# Reading a nanobody's interface with thioredoxin

The target is thioredoxin from Hyphomicrobium: MLALASNAQAAELIMVRQTGCSWCALWDREIGPIYPVSDEGRFAPLRHIDLRAPLPSFITKPVTVTPTFILVEDDREIGRITGYPGETFFWGMLSEIFELSSFGQNKPS

The starting binder is a nanobody: EVQLVESGGGVVQPGGSLRLSCVASRIISRLHIVAWYRQTPGNQRDWLATISSDGRTNYADSVKGRFTVSRDNAKNTVYLQMNSLRPEDTALYYCRDYRRSYWGQGTLVTVSS

Modelled complex:
């Protein structure tokens, strides 16, 4: 569910995770409370997929590490972050992949 | 880098209210996404509430309905309004901008009869 540009494009941030994943739990504590209210989270709502569940068919690169984050837009993988590198590096890496999507064109001034 | 300063803590009776403030120590630093936390001795900081630069909010279940986070961007200040306070809300309260690693000294809230 996206606000302003909801009728133009659909984007999601897929978090591939699994039960017992300590790095997933750390992400939940450090990023999870912030992401939904961030500009990134508004643009690309978080979607959880279990490691053993099928990914959308347009995602052709396998996932073998949890967590793995995949930015998708209009049925296309835009970029991914493999693993959780800690709070500061995560936001930086996220910014880089979001700039490859329509997010970079839709920034409010 | 900018240090955030918490204020507004004090002693209140159960059921009472307090409003905490979070300001940047330097006028040139704009607050981005700000979150409130609290901590009791010997425990990790617990997240309470988050507010984005344009006013979107997220709350921990433990404080939903009792605490409200707000901001005044002209004053570069974020507030935490705490209502219906309980003894278990006694803690040192901190604010943090999500892009910064600094913790301030916190502001102490004591809820006791």
């Amino acid at each position: 569910m996206l606000a302003l540009a909801s009728n133009a494009q659909a984007a999601e941030l897929i978090m591939v995770r699994q039960t017992g994943c300590s790095w997933c739990a750390l992400w939940d504590r450090e990023i999870g409370p912030i992401y939904p209210v961030s500009d990134e989270g508004r643009f690309a709502p978080l979607r959880h997929i279990d490691l053993r569940a099928p990914l959308p068919s347009f995602i052709t690169k396998p996932v073998t590490v949890t967590p793995t984050f995949i930015l998708v837009e209009d049925d296309r993988e835009i970029g991914r972050i493999t693993g959780y590198p800690g709070e500061t590096f995560f936001w930086g890496m996220l910014s880089e992949i979001f700039e490859l999507s329509s997010f970079g064109q839709n920034k409010p001034s | 880098e900018v240090q955030l300063v918490e204020s507004g803590g004090g002693v209140v009776q159960p059921g009472g209210s307090l409003r905490l403030s979070c300001v940047a120590s330097r006028i040139i630093s704009r607050l981005h996404i700000v979150a409130w936390y609290r901590q009791t001795p010997g425990n990790q900081r617990d997240w309470l509430a988050t507010i984005s630069s344009d006013g979107r909010t997220n709350y921990a279940d433990s404080v939903k309905g009792r605490f409200t986070v707000s901001r005044d961007n002209a004053k570069n200040t974020v507030y935490l309004q705490m209502n219906s306070l309980r003894p278990e809300d006694t803690a040192l309260y901190y604010c943090r901008d999500y892009r910064r690693s600094y913790w301030g000294q916190g502001t102490l809230v004591t809820v006791s009869s």

The site is a mostly helical patch where the target's Pro33, Ile34, Val37 and Trp91 offer a nonpolar surface, flanked by its charged Asp39, Arg42 and Glu87. Residues are numbered sequentially along each chain, without an antibody scheme. All structures and changes in binding here are predictions, not measurements.

Each mutant is compared with the working design, the best one so far. Residues belong to the binder unless identified as the target's.

## I33V and T50K

What do I33V and T50K mean for binding? Predicted binding is greatly reduced, and the mutant cannot be placed reliably. Ile33 in CDR1 and Thr50 in CDR2 both rest on the target's Ile34 and Val37. Valine shortens one contact, while lysine probably brings an unwelcome charge to the other.

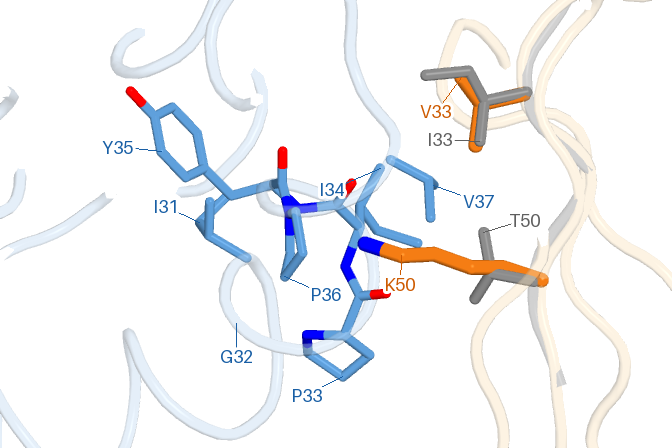
T50K and I33V overlaid on the earlier pose near target Pro33, Ile34 and Val37, with old side chains gray, new ones orange and target residues blue. In every panel, a dashed line is a polar contact in that particular model; some don't hold up in repeat predictions, and the text doesn't count them.

## I33L, R56N and R96T

In which direction do I33L, R56N and R96T push binding? Far downward in the prediction, with no dependable pose. Arg56 in CDR2 pairs with the target's Asp39, and Arg96 in CDR3 with its Glu87. Neutral replacements cannot form these salt bridges, a likelier cause than the conservative leucine.

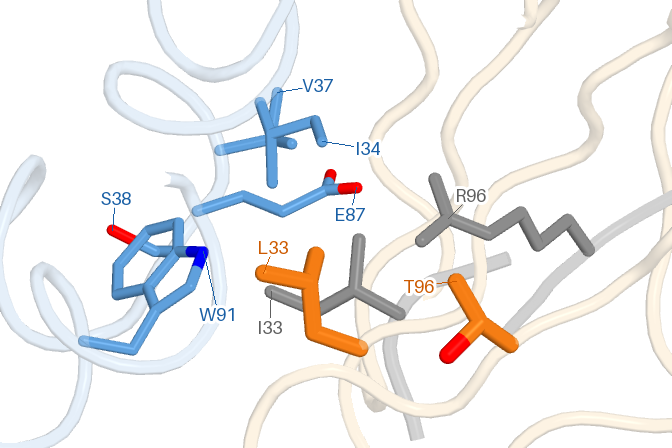
I33L and R96T near target Ile34, Val37 and Glu87.

## T50F, S52Y and T57I

Do T50F, S52Y and T57I improve complementarity? No, modelled binding worsens sharply and the pose becomes uncertain. All three CDR2 positions lie by the target's Val37, though Thr57 only grazes it. Two aromatic rings in place of small side chains may overcrowd this spot.

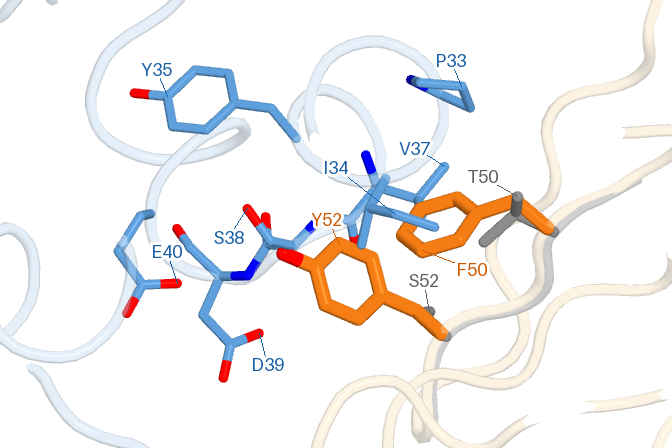
T50F and S52Y overlaid on the earlier pose near target Ile34 and Val37.

## R56Q and N58W

Is binding diminished with R56Q and N58W? Yes, it is predicted to fall steeply, with no convincing complex. Glutamine lacks Arg56's charge for the target's Asp39. Bulky tryptophan replaces Asn58, which hydrogen-bonds to the backbone of the target's Pro33. Either could be responsible.

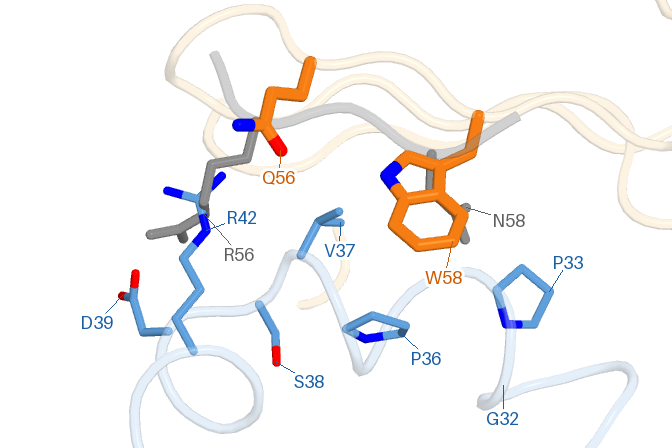
R56Q and N58W near target Pro33, Val37 and Asp39.

## S52Y, R56S and N58L

What follows from S52Y, R56S and N58L? Computed binding is much weaker, and the docking is unresolved. Besides its salt bridge, Arg56 lies along the target's Val37 and hydrogen-bonds to that residue's backbone. Serine is probably too short to stand in, tyrosine adds bulk nearby, and leucine lacks Asn58's hydrogen-bonding amide.

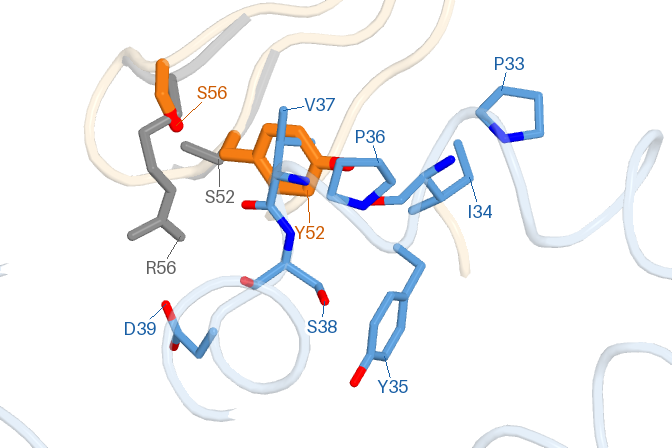
R56S and S52Y overlaid on the earlier pose near target Val37 and Asp39.

## R30S, I33L, N58D and Y98H

Which way do R30S, I33L, N58D and Y98H move binding? Upward in the prediction, and this becomes the working design. Leu33 keeps isoleucine's contacts and also reaches the target's Trp91. In CDR3, His98 gives up tyrosine's contact with that tryptophan but hydrogen-bonds to the target's Glu87.

Positions 50 and 58 lose their hydrogen bonds to the target's Pro33, and position 30 makes no lasting contact either way. The new contacts may outweigh the losses, but no substitution can be credited alone.

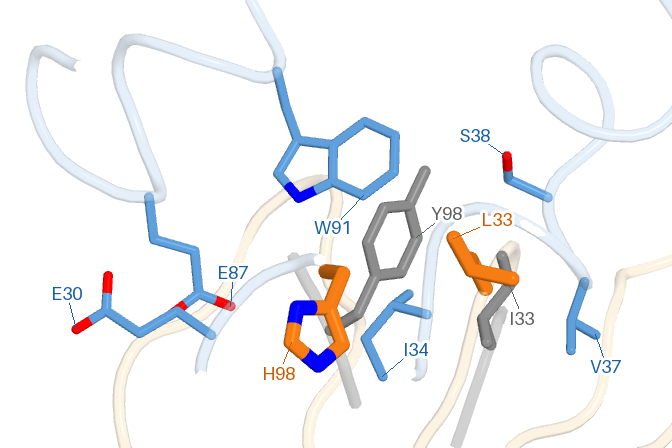
I33L and Y98H near target Ile34, Glu87 and Trp91.

## T50I, D58P and R96K

Do T50I, D58P and R96K make a better fit? No, expected binding is far worse, without a trustworthy pose. Isoleucine adds bulk against the target's Ile34 and Val37, proline may distort the backbone, and lysine offers its Glu87 a shorter reach than arginine.

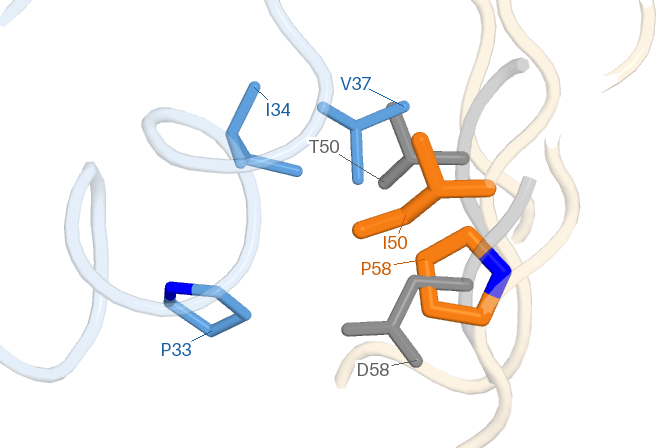
T50I and D58P near target Pro33, Ile34 and Val37.

## I51V, R56K, T57S and R99F

Is binding diminished with I51V, R56K, T57S and R99F? Yes, heavily in the model, which settles on no clear arrangement. Ile51 and Thr57 only brush the target, so the arginines seem likelier causes. Lysine keeps Arg56's charge but has fewer hydrogen-bond donors. Arg99 in CDR3 lies against the target's Trp91 and pairs with its Glu40, a salt bridge phenylalanine cannot make.

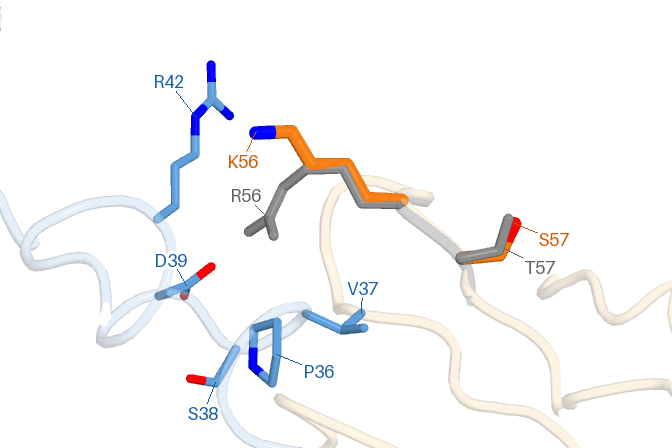
R56K and T57S overlaid on the earlier pose near target Val37, Asp39 and Arg42.

## L33K and R99H

What is the consequence of L33K and R99H? Predicted binding is greatly reduced, with the binder's position in doubt. Lysine puts a charge where Leu33 meets the target's nonpolar Ile34, Val37 and Trp91. Histidine, shorter and mostly neutral, probably cannot preserve Arg99's salt bridge.

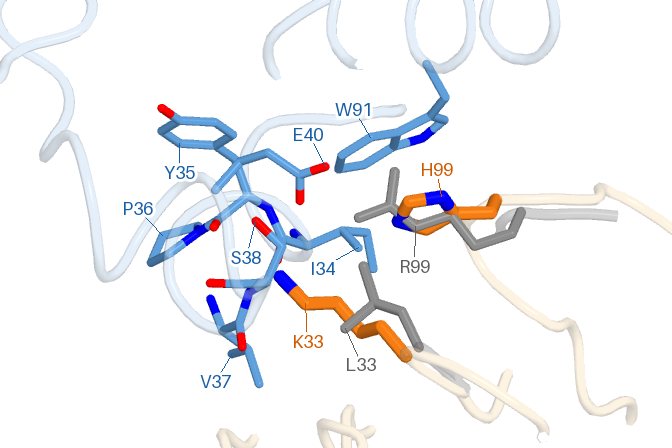
L33K and R99H overlaid on the earlier pose near target Ile34, Glu40 and Trp91.

## S53R and D54E

In which direction do S53R and D54E push binding? Nowhere much: the prediction stays about level, and the working design stands. Position 53 in CDR2 trades a glancing contact with the target's Asp39 for one with its Ser109. Glu54 loses aspartate's salt bridge to the target's Arg42 and remains near its like-charged Asp39. That bridge appears dispensable here.

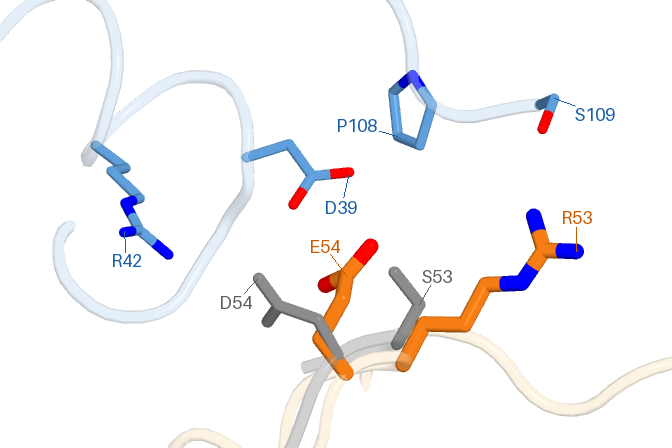
D54E and S53R near target Asp39, Arg42 and Ser109.

## S53R and H98I

Do S53R and H98I improve complementarity? Yes, modelled binding improves, and both are carried forward. Ile98 forfeits the hydrogen bond to the target's Glu87 but touches both its Ile34 and Trp91, while Leu33 loses touch with that tryptophan. Arg53 has no stable partner, so nonpolar packing at 98 is the likelier, though unproven, explanation.

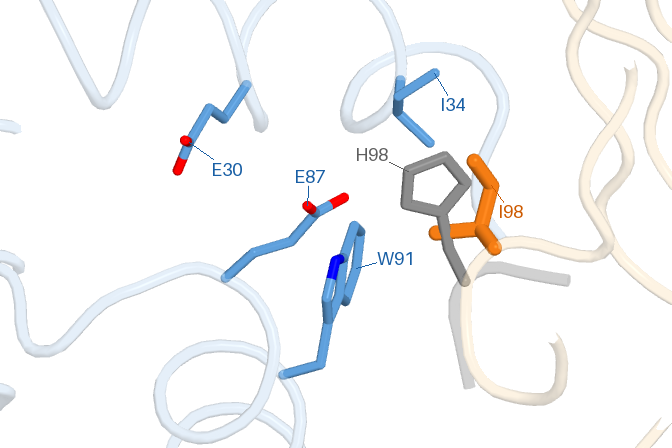
H98I near target Ile34, Glu87 and Trp91.

## L33M and R96S

Is binding diminished with L33M and R96S? Yes, predicted binding drops a long way, and no reliable pose emerges. Methionine is nonpolar but more flexible than leucine. Serine cannot supply Arg96's salt bridge to the target's Glu87, plausibly the greater loss.

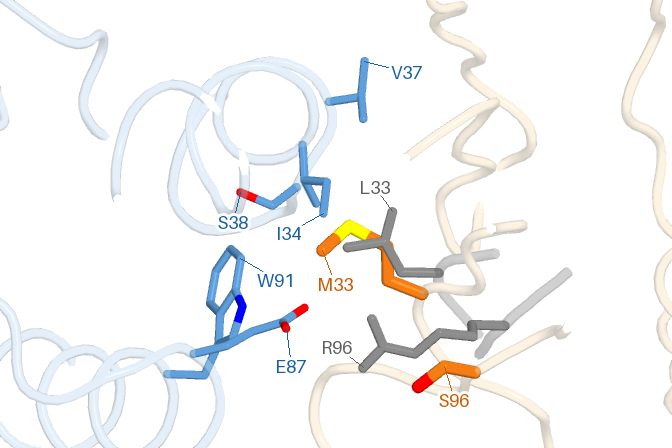
L33M and R96S near target Ile34, Val37 and Glu87.

## H32Q and T50V

What do H32Q and T50V do to binding? Computed binding is enhanced, giving a new working design. Gln32 in CDR1 merely skims the target's Ser109. Val50 keeps threonine's shape and its contacts with the target's Ile34 and Val37, and framework Trp47 now reaches that Ile34 too. Thr50 had already lost its hydrogen bond to the target, so swapping its hydroxyl for a methyl plausibly suits these nonpolar neighbors.

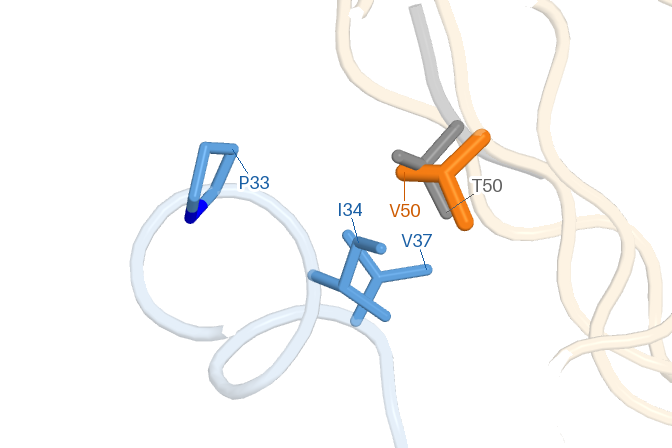
T50V near target Pro33, Ile34 and Val37.

## S52I, D58E and R96Y

Which way do S52I, D58E and R96Y move binding? Steeply downward in the model, leaving the complex ill-defined. Ser52 and Asp58 lightly touch the target's Val37, and larger residues may crowd it. Tyrosine also removes the positive charge facing the target's Glu87.

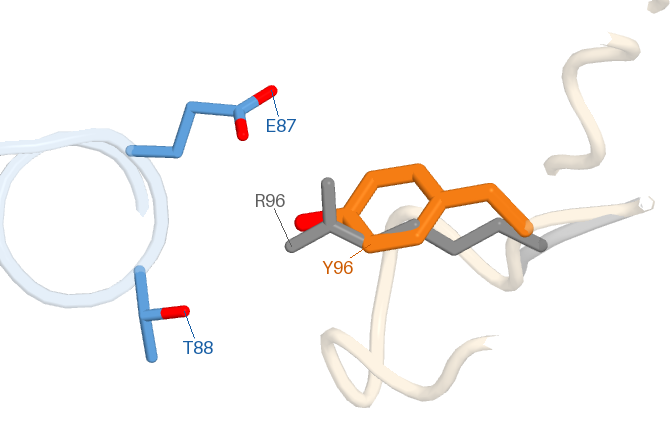
R96Y overlaid on the earlier pose near target Glu87 and Thr88.

## L33V, D54H and R56T

Do L33V, D54H and R56T improve the fit? No, predicted binding is far worse. Val33 no longer reaches the target's Ile34. His54 loses the salt bridge to its Arg42, and Thr56 loses both the bridge to its Asp39 and the backbone hydrogen bond to its Val37. Weakened packing and polar anchoring probably add up.

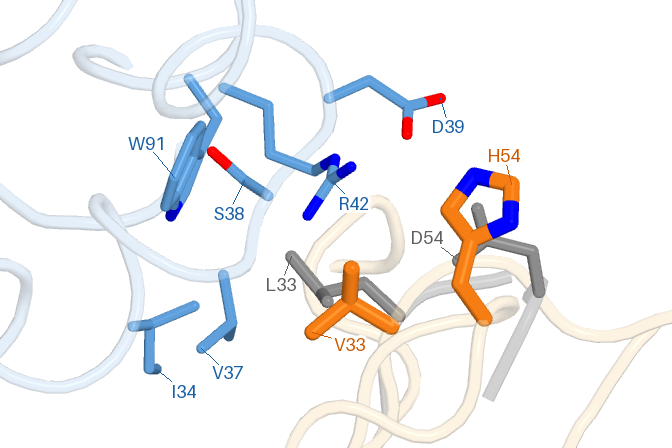
L33V and D54H near target Ile34, Val37 and Arg42.

## R53Y, D58N and I98V

Is binding diminished with R53Y, D58N and I98V? No, it is predicted to be enhanced, and all three join the working design. Restored Asn58 again hydrogen-bonds to the backbone of the target's Pro33, using an amide donor that aspartate lacks, which may explain the gain. Val98 retains contact with the target's Ile34 and Trp91, and Tyr53 has no consistent partner.

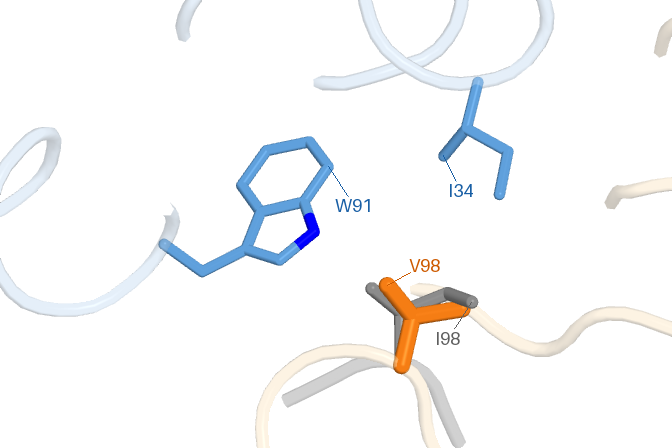
I98V near target Ile34 and Trp91.

## A35L and S101G

What results from A35L and S101G? Expected binding is reduced. Leu35 in CDR1 presses on the target's Ile34, which alanine only grazed, and the binder's Tyr37 gains a hydrogen bond to the target's Glu87. However, glycine removes Ser101's packing and hydrogen bond with the target's Thr88. Val98 also loses the target's Ile34, and Arg99 its Trp91, so CDR3's losses seem to outweigh the gains.

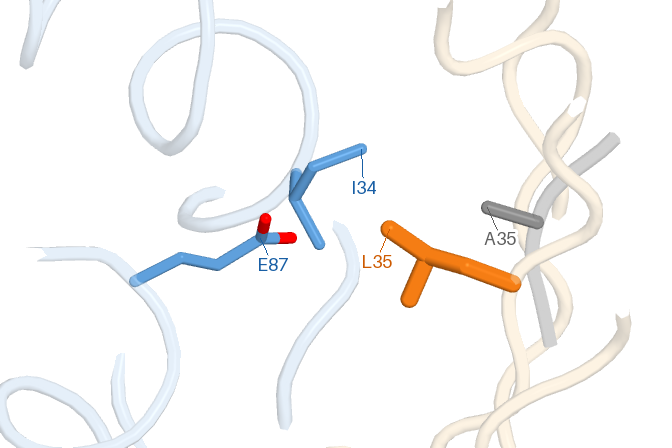
A35L near target Ile34 and Glu87.

## L33F, D54G and R96K

In which direction do L33F, D54G and R96K push binding? Far downward, by prediction. Phe33 misses the target's Trp91, which Leu33 has by now regained. Gly54 gives up the salt bridge to the target's Arg42, and Ser101 no longer rests against its Thr88. Lys96 still pairs with the target's Glu87, so keeping that bridge is not enough.

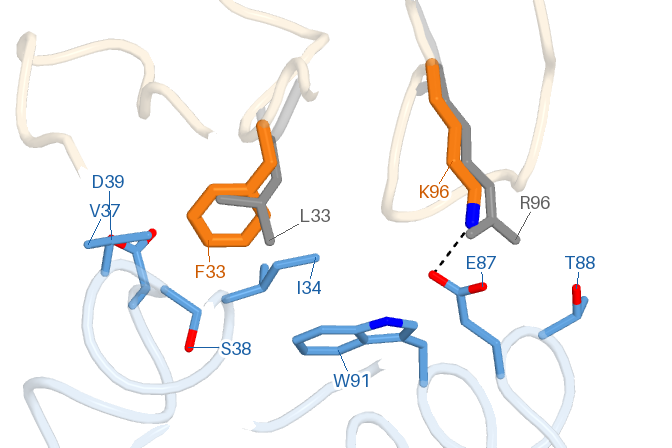
L33F and R96K near target Ile34, Glu87 and Trp91.

## The resulting design

The best design carries R30S, H32Q, I33L, T50V, S53Y and Y98V relative to the start. It is predicted to bind far better, with a confidently modelled interface.

Its sequence is: EVQLVESGGGVVQPGGSLRLSCVASRIISSLQLVAWYRQTPGNQRDWLAVISYDGRTNYADSVKGRFTVSRDNAKNTVYLQMNSLRPEDTALYYCRDVRRSYWGQGTLVTVSS

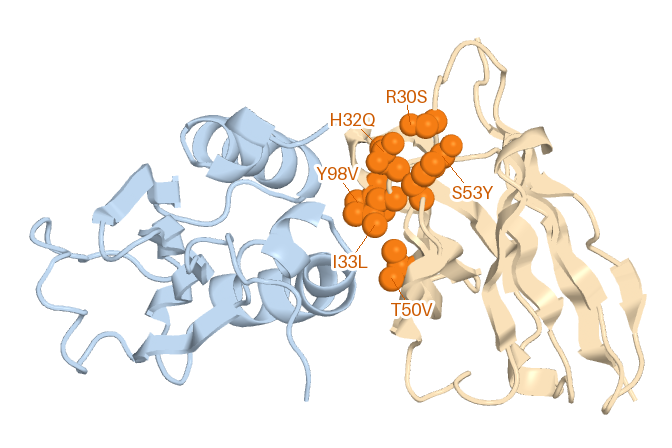
The final complex, with the target pale blue, the binder pale orange and side chains that differ from the start as orange spheres.

## What does this target want from a binder?

The predictions favor modest aliphatic side chains over the target's Ile34, Val37 and Trp91: leucine at binder position 33 and valine at 50 and 98, supported by Trp47.

Around that core, they favor Arg56, Arg96 and Arg99, paired with the target's Asp39, Glu87 and Glu40 respectively. Every mutant replacing one of these arginines fares far worse, although each also carries other substitutions. Asn58 and Ser101 add hydrogen bonds to the target's Pro33 and Thr88. Asp54 pairs with its Arg42 but appears less essential, and position 53 accepts varied side chains.

The predictions argue against charge at 33 or 50, anything larger than valine at 50, bulk at 52, and trading away the arginines, even for lysine.